# Shaping a nanobody against an HPr phosphocarrier

The nanobody covers two neighbouring areas of its target, an HPr-family phosphocarrier from Lachnospiraceae: a largely hydrophobic helical patch and a polar stretch of strands and loops.

Target sequence: MVHQTVKIVNPEGMKIGPAGKFCETAMHYDCHIEFHLDDNIESNAKSMLSILGAGAQFGDVIDIICDGQDEEEALAALVELVEGGFADEEEQ

Starting nanobody: QVQLVETGGGLVQAGGSLRLSCAASGNTSNIRVMGWYRQAPGKQRELVAAITSNGRPFYADSVQGRFTISRDNAKNAVYLQMNSLTPEDTAVYFCNALSREGYTVEGQQEYWGQGTQVTVSS

Here is the predicted structure of the unmutated complex.
Amino acid sequence: MVHQTVKIVNPEGMKIGPAGKFCETAMHYDCHIEFHLDDNIESNAKSMLSILGAGAQFGDVIDIICDGQDEEEALAALVELVEGGFADEEEQ
Amino acid sequence: QVQLVETGGGLVQAGGSLRLSCAASGNTSNIRVMGWYRQAPGKQRELVAAITSNGRPFYADSVQGRFTISRDNAKNAVYLQMNSLTPEDTAVYFCNALSREGYTVEGQQEYWGQGTQVTVSS
């Protein structure tokens, strides 16, 4: 199990677009992936409604937790996505 | 256990409107988020709108300004008002709900309706 905190830096926060990119990225990995907001709220990163229901907004800090065979790759990909503001790397 | 039943699908001409309804029954007290997915032939299912129990809506860019999601907590129902429809909106629309007991992922459960067909003719 690996985990890392990361700050939401895009102004729209986790609306459907960013949440969709997060979920789609998480779905590429076999490990269990969740994130925690305020130590109380746990969100399944592979469920769109769970992500949206957490209510992560601009400036919030989430703790991304990955547990499984590909946990380090999953964490790195998701941290990069969030730190990049959910930007598409092919569209600068 | 929660059951979701969609109504309001059908055939409509381009530029027209439809209103979808989704009624939840069963153990509905812990439903935190409800939403609408759609799946067109040959495409993956996509979330088009969602609403939290406190009424915060979310929309996909493709439907922003045309679709309005609303929720009636007393009836455990969610509605999708679809205006200015185009043939590209043709899909099976699925109601989806997330219940949450407590704050853990293990306490979360997702439910799906059977789907309702929306067909927009040119």

Numbering is sequential along each chain and follows no antibody scheme. All structures and outcomes are computed, and none is confirmed by experiment. Each design is made from, and compared with, the best so far, called the parent.

## Leu98Phe

Binder Leu98, in CDR3, rests against target Leu49 and Ser50. What does an aromatic ring do here?

Result: Predicted binding is far weaker, so leucine stays. No reliable complex emerges, perhaps because the ring needs more room.

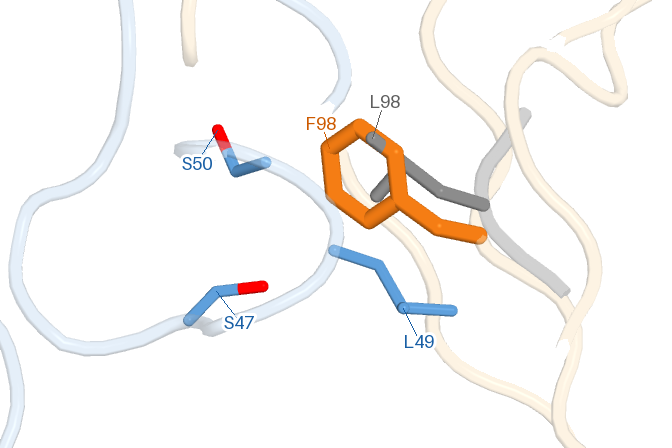
Leu98Phe beside target Ser47, Leu49 and Ser50, with the old side chain gray, the new one orange and target residues blue. These views use one predicted model apiece and draw its polar contacts as dashes; the discussion ignores those that don't recur across predictions.

## Ala50Val+Tyr59Gln+Leu98Ile

In CDR2, Ala50 grazes target Leu49 and Leu52, and Tyr59 grazes target Ile16. What if both change while binder Leu98 becomes its isomer?

Result: The design ranks far lower and is dropped. Its placement is uncertain, and no single mutation can be blamed.

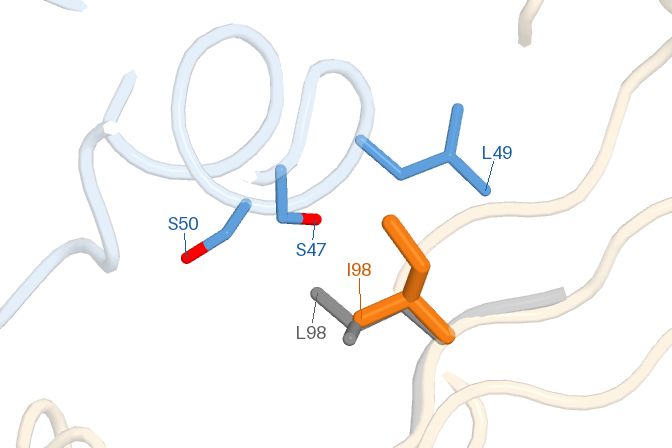
Leu98Ile, overlaid on the parent's pose, with target Ser47, Leu49 and Ser50.

## Glu110Ala

CDR3's Glu110 hydrogen-bonds to target Ser47. How does a methyl side chain compare?

Result: The mutation is predicted to be strongly deleterious, and glutamate stays. The binder has no dependable position. Alanine's side chain cannot accept a hydrogen bond, which suggests that the link to Ser47 matters.

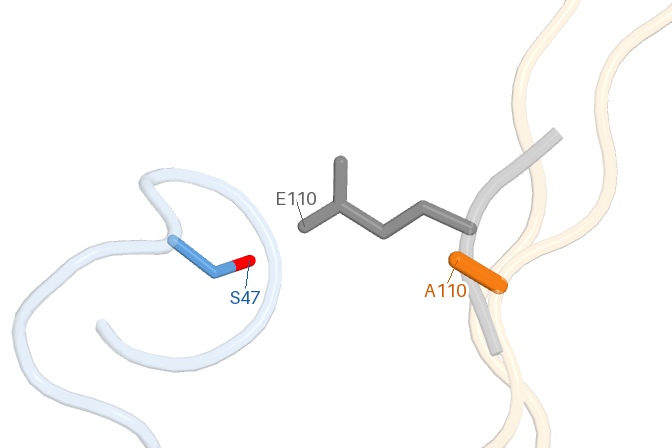
Glu110Ala next to target Ser47.

## Phe58Tyr

CDR2's Phe58 lies against target Lys15, Ile16 and Leu52. What follows from adding a hydroxyl?

Result: The change is predicted to be neutral and is not kept. Tyrosine touches the same residues, so the shared ring probably does the work.

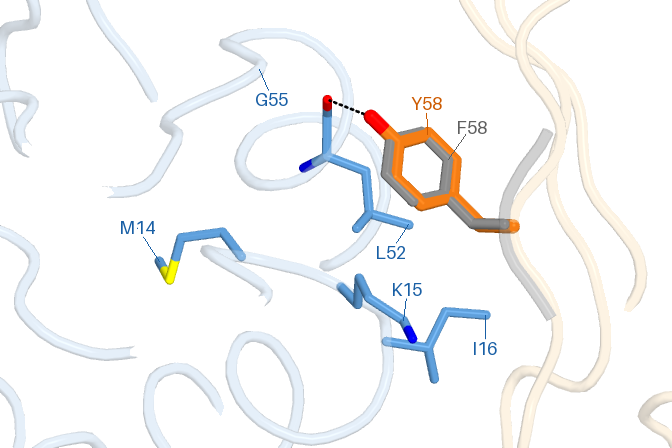
Phe58Tyr among target Met14, Lys15, Ile16, Leu52 and Gly55.

## Val33Leu+Gly35Thr+Val105Pro

In CDR1, Val33 presses on target Leu49 and Gly35 brushes it. CDR3's Val105 covers target Glu34, Glu42, Ser43 and Asn44, and its backbone hydrogen-bonds to Glu42. How do two larger residues and a proline fare?

Result: They come out far behind in the prediction and are discarded. No convincing arrangement forms. Proline lacks a backbone NH and might disrupt the bond to Glu42, though crowding at Leu49 is also plausible.

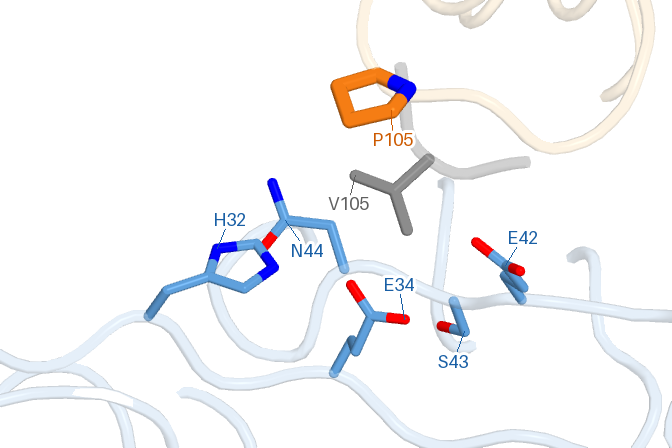
Val105Pro, overlaid on the parent's pose, with target His32, Glu34, Glu42, Ser43 and Asn44.

## Leu98Ile+Glu106Trp

Binder Leu98 meets target Leu49 and Ser50, while CDR3's Glu106 sits near the like charge of target Glu42. What happens when one is reshaped and the other becomes a large, uncharged aromatic?

Result: Predicted binding is much weaker, and the parent stands. The complex is poorly defined. Isoleucine's earlier branch may fit badly, but tryptophan's bulk could also be responsible.

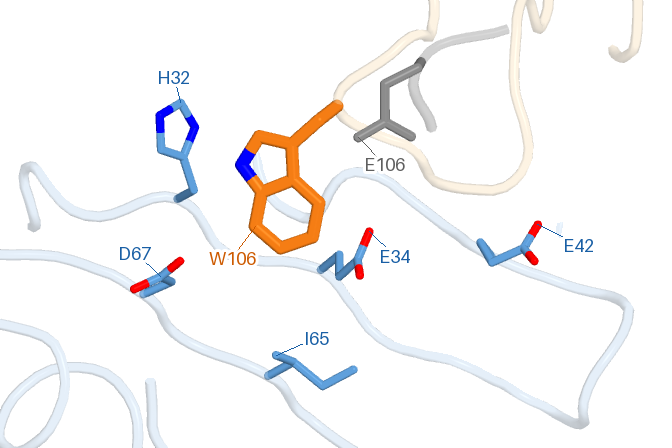
Glu106Trp near target His32, Glu34, Glu42, Ile65 and Asp67.

## Phe58Val

Binder Phe58 spans target Lys15, Ile16 and Leu52. How does a smaller hydrophobic residue serve?

Result: Valine ranks far lower and is rejected. The nanobody cannot be placed reliably, possibly because valine is too short to cover this patch.

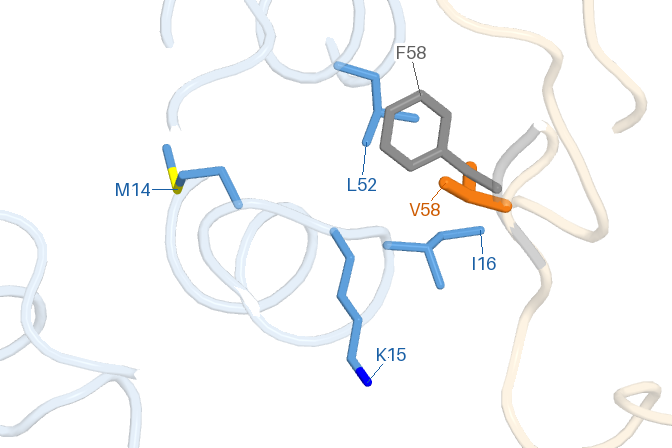
Phe58Val with target Met14, Lys15, Ile16 and Leu52.

## Asn96Ile

CDR3's Asn96 sets a polar side chain against target Leu49. What does a nonpolar replacement do?

Result: Predicted binding is about the same, so the parent remains. Ile96 still meets Leu49. Elsewhere, binder Tyr37 gains contact with target Met48, and binder Arg100 hydrogen-bonds to the backbone of target Glu42. Extra contacts need not improve a design.

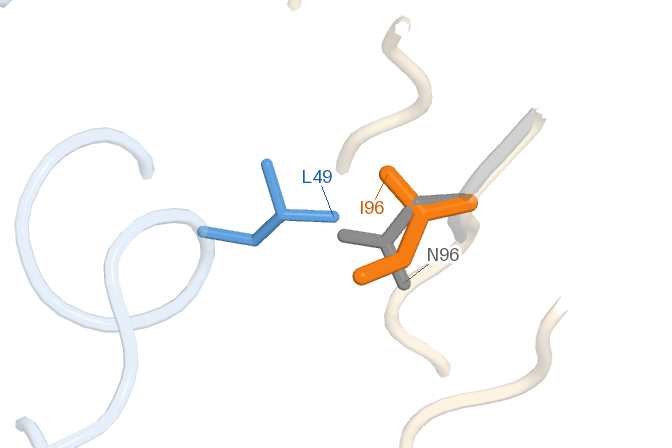
Asn96Ile beside target Leu49.

## Tyr59Val

Binder Tyr59 only skims target Ile16. What comes of trading its ring for valine?

Result: Predicted binding is stronger, and this design becomes the parent. Val59 also just skims Ile16, while binder Tyr103 loses its packing against target Asn40. These contacts do not explain the gain.

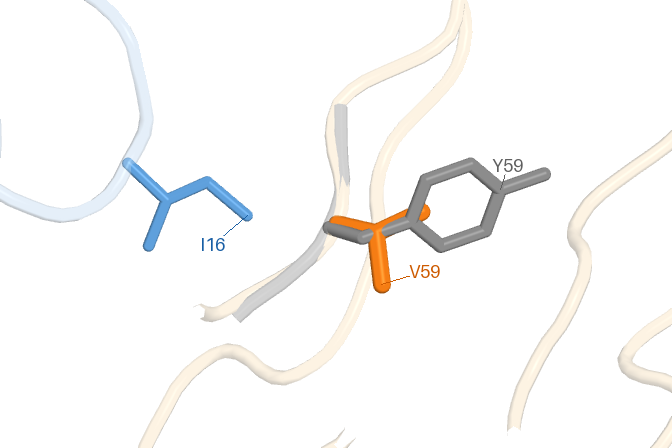
Tyr59Val beside target Ile16.

## Val105Asn+Glu110Ser

Binder Val105 lies across the target's strands around Glu42, and binder Glu110 bonds to target Ser47. How do small, uncharged polar residues compare?

Result: The pair is predicted to be highly deleterious and is dropped. No trustworthy pose remains. Serine may fall short of Ser47, or asparagine may pack less well than valine.

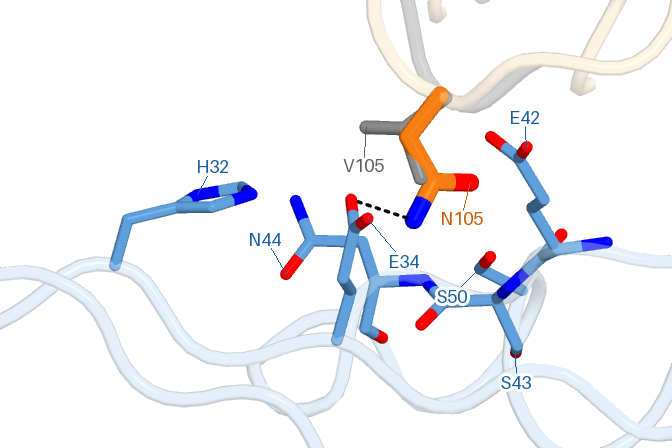
Val105Asn with target His32, Glu34, Glu42, Ser43, Asn44 and Ser50.

## Leu98Ile+Thr104Asn

In CDR3, Leu98 contacts target Leu49 and Ser50, and Thr104 leans on target Glu42. What if each changes shape while keeping its general chemistry?

Result: The design falls far behind in the prediction, with no settled pose, and is set aside. Every design containing Leu98Ile has fared badly, which casts suspicion on it, but it is never tested alone.

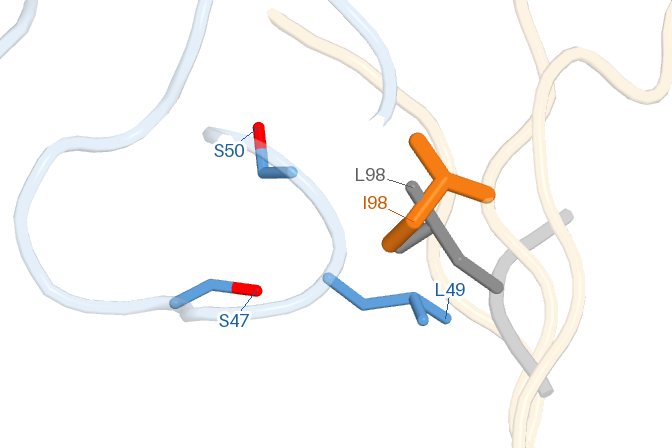
Leu98Ile with target Ser47, Leu49 and Ser50.

## Asn96Met+Val105Asn

Binder Asn96 touches target Leu49, and binder Val105 covers the polar strands. What happens when each takes on the polarity of the surface it faces?

Result: The pair ranks far lower and is not kept. Its binding geometry is unresolved. Val105Asn is a suspect, having appeared in another losing design, though methionine may contribute.

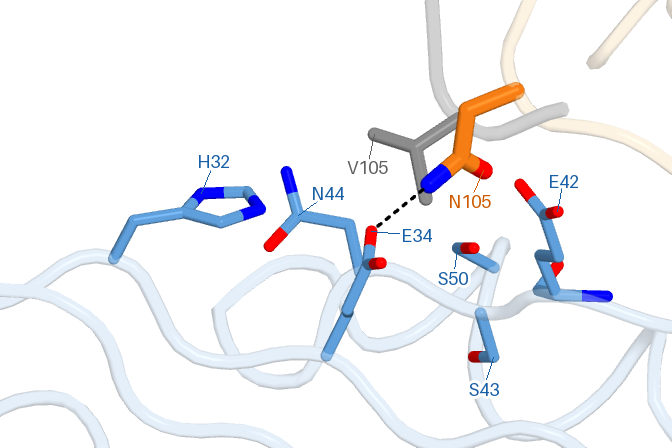
Val105Asn among target His32, Glu34, Glu42, Ser43, Asn44 and Ser50.

## Phe58Leu+Val59Ala+Tyr103Leu

Binder Phe58 covers target Lys15, Ile16 and Leu52, and its neighbour Val59 grazes Ile16. CDR3's Tyr103 now rests on target Ile41 and shares a backbone hydrogen bond with Glu42. What does shrinking all three do?

Result: Predicted binding is weaker, so the parent stays. Leu58 keeps Ile16 and Leu52 but loses Lys15, and Ala59 still grazes Ile16. Leu103 retains its predecessor's contacts and adds target Asn40. Reduced coverage at position 58 is one possible cause.

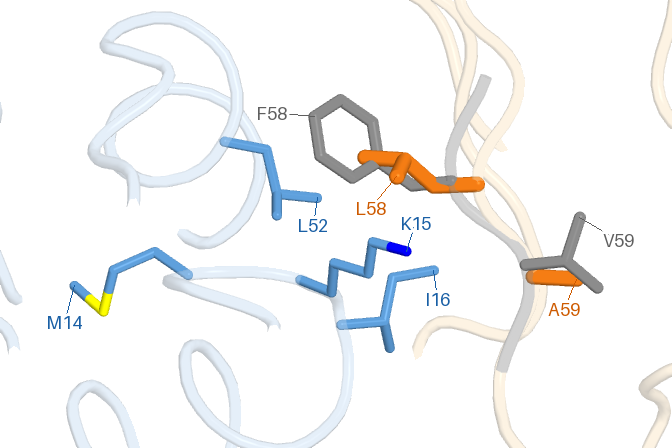
Phe58Leu+Val59Ala with target Met14, Lys15, Ile16 and Leu52.

## Asn96Ser+Glu110Asp

Binder Asn96 sits against target Leu49, and binder Glu110 bonds to target Ser47. What does shortening both do?

Result: The pair comes out ahead in the prediction and is carried forward. Ser96 only brushes Leu49, while Asp110 preserves the hydrogen bond. A shorter acid may hold that bond with less flexibility, or serine may ease crowding; their effects cannot be separated.

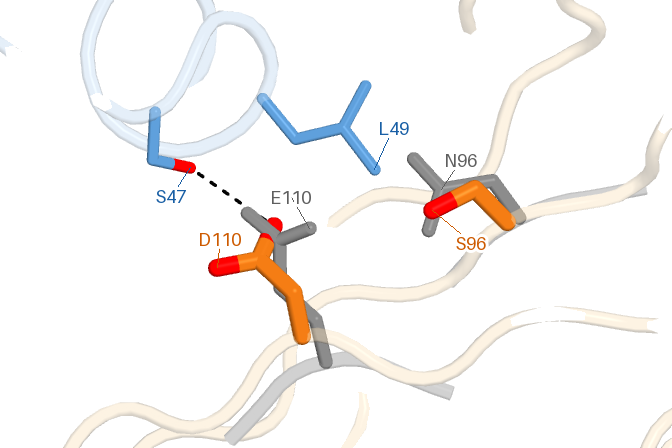
Asn96Ser+Glu110Asp with target Ser47 and Leu49.

## Phe58Trp

Binder Phe58 occupies the patch around target Ile16 and Leu52. How does a larger aromatic fare?

Result: Tryptophan is predicted to be severely deleterious, and phenylalanine stays. No credible complex forms, suggesting that the double ring does not fit where a single ring does.

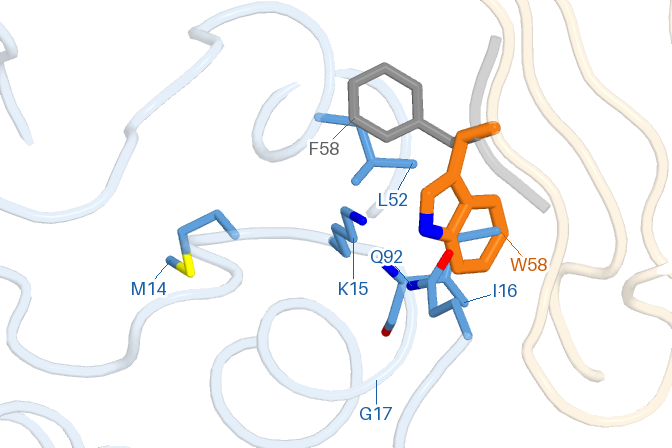
Phe58Trp, overlaid on the parent's pose, with target Met14, Lys15, Ile16, Gly17, Leu52 and Gln92.

## Gly35Ile+Arg56Gly+Asp110His

Binder Gly35 lightly touches target Leu49, CDR2's Arg56 skims target Gly55 and Gln57, and binder Asp110 bonds to target Ser47. What follows from replacing them together?

Result: The design ranks far lower and is discarded, its pose in doubt. Losing the acid at 110 would fit earlier outcomes, although either other mutation could also hurt.

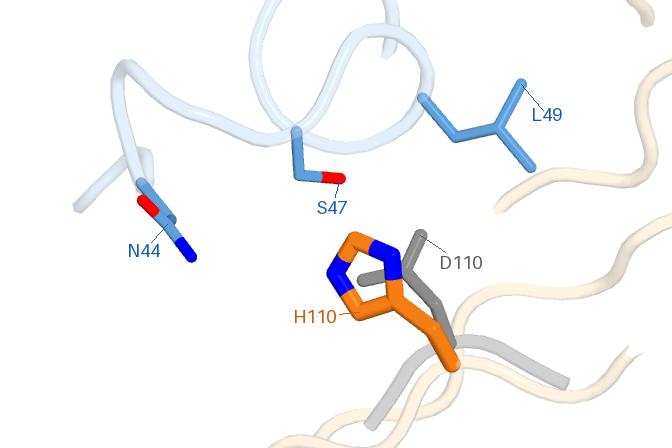
Asp110His, overlaid on the parent's pose, with target Asn44, Ser47 and Leu49.

## Tyr103Phe

In the current parent, binder Tyr103 makes only glancing contact with target Glu42. What does removing its hydroxyl do?

Result: The design ranks about level and is not adopted. Phe103 meets target Asn40 and pairs its backbone with that of Glu42, without a clear benefit. The hydroxyl appears dispensable.

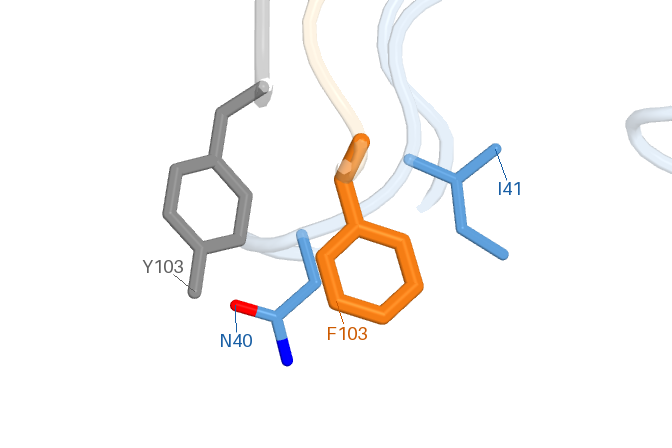
Tyr103Phe beside target Asn40 and Ile41.

## Gly55Leu+Arg100Val+Tyr103Arg

The binder's Gly55, in CDR2, has no consistent target contact. In CDR3, Arg100 brushes target Ile41 and Glu42, and Tyr103 grazes Glu42. What comes of adding two aliphatic side chains and relocating a positive charge?

Result: The combination is predicted to be beneficial and is kept. Arg103 hydrogen-bonds to target Asn40, while Leu55 and Val100 make no lasting target contact. Binder Glu106 now also lies near the like charge of target Glu34. The new bond may help, but no mutation can take sole credit.

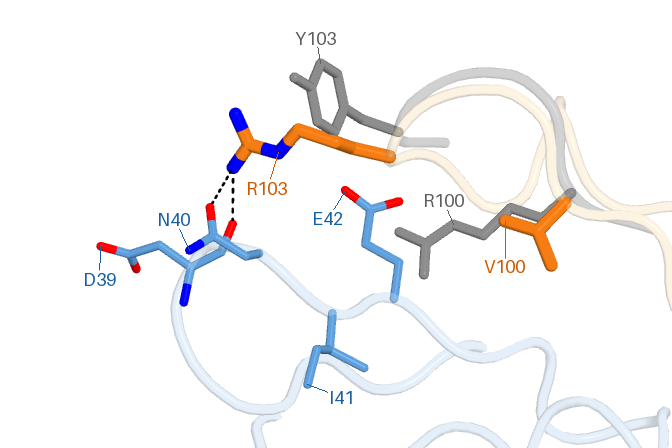
Arg100Val+Tyr103Arg with target Asp39, Asn40, Ile41 and Glu42.

## Gly55Leu+Tyr59Val+Asn96Ser+Arg100Val+Tyr103Arg+Glu110Asp

These accumulated mutations give the best design overall. It ranks far higher than the starting nanobody, and its interface is predicted with confidence.

Final sequence: QVQLVETGGGLVQAGGSLRLSCAASGNTSNIRVMGWYRQAPGKQRELVAAITSNLRPFVADSVQGRFTISRDNAKNAVYLQMNSLTPEDTAVYFCSALSVEGRTVEGQQDYWGQGTQVTVSS

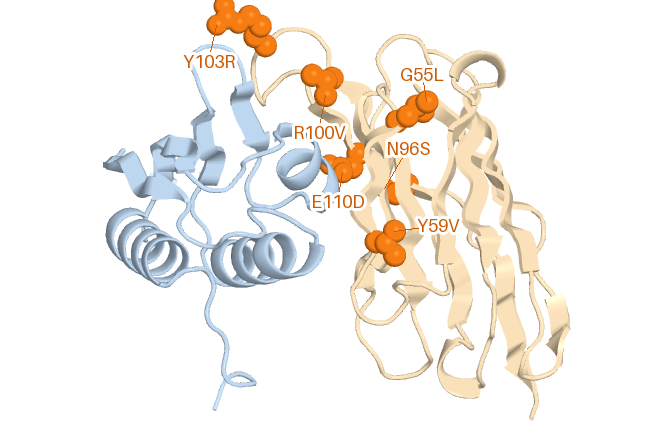
The whole final complex, with the target pale blue, the binder pale orange and side chains that differ from the start as orange spheres.

## What this target wants from a binder

On the helical patch, the predictions favor closely fitted hydrophobic side chains. Binder Val33, Leu47 and Leu98 gather around target Leu49, while binder Leu47, Phe58 and Ala60 cover target Ile16. Position 58 does best with a single aromatic ring, phenylalanine or tyrosine, and position 98 with leucine.

On the polar surface, the favored designs keep an acid at binder 110 to bond with target Ser47. They also retain binder Thr104, Val105 and Gln108 along target Glu42, with Gln108 also bonding to target Ser50. Binder positions 59, 96 and 103 allow more variation, and the best design has valine, serine and arginine there.

The predictions argue against valine or tryptophan at 58, phenylalanine at 98 and alanine at 110. Combined mutations also warn, less certainly, against isoleucine at 98, bulk at 35, and proline or asparagine at 105.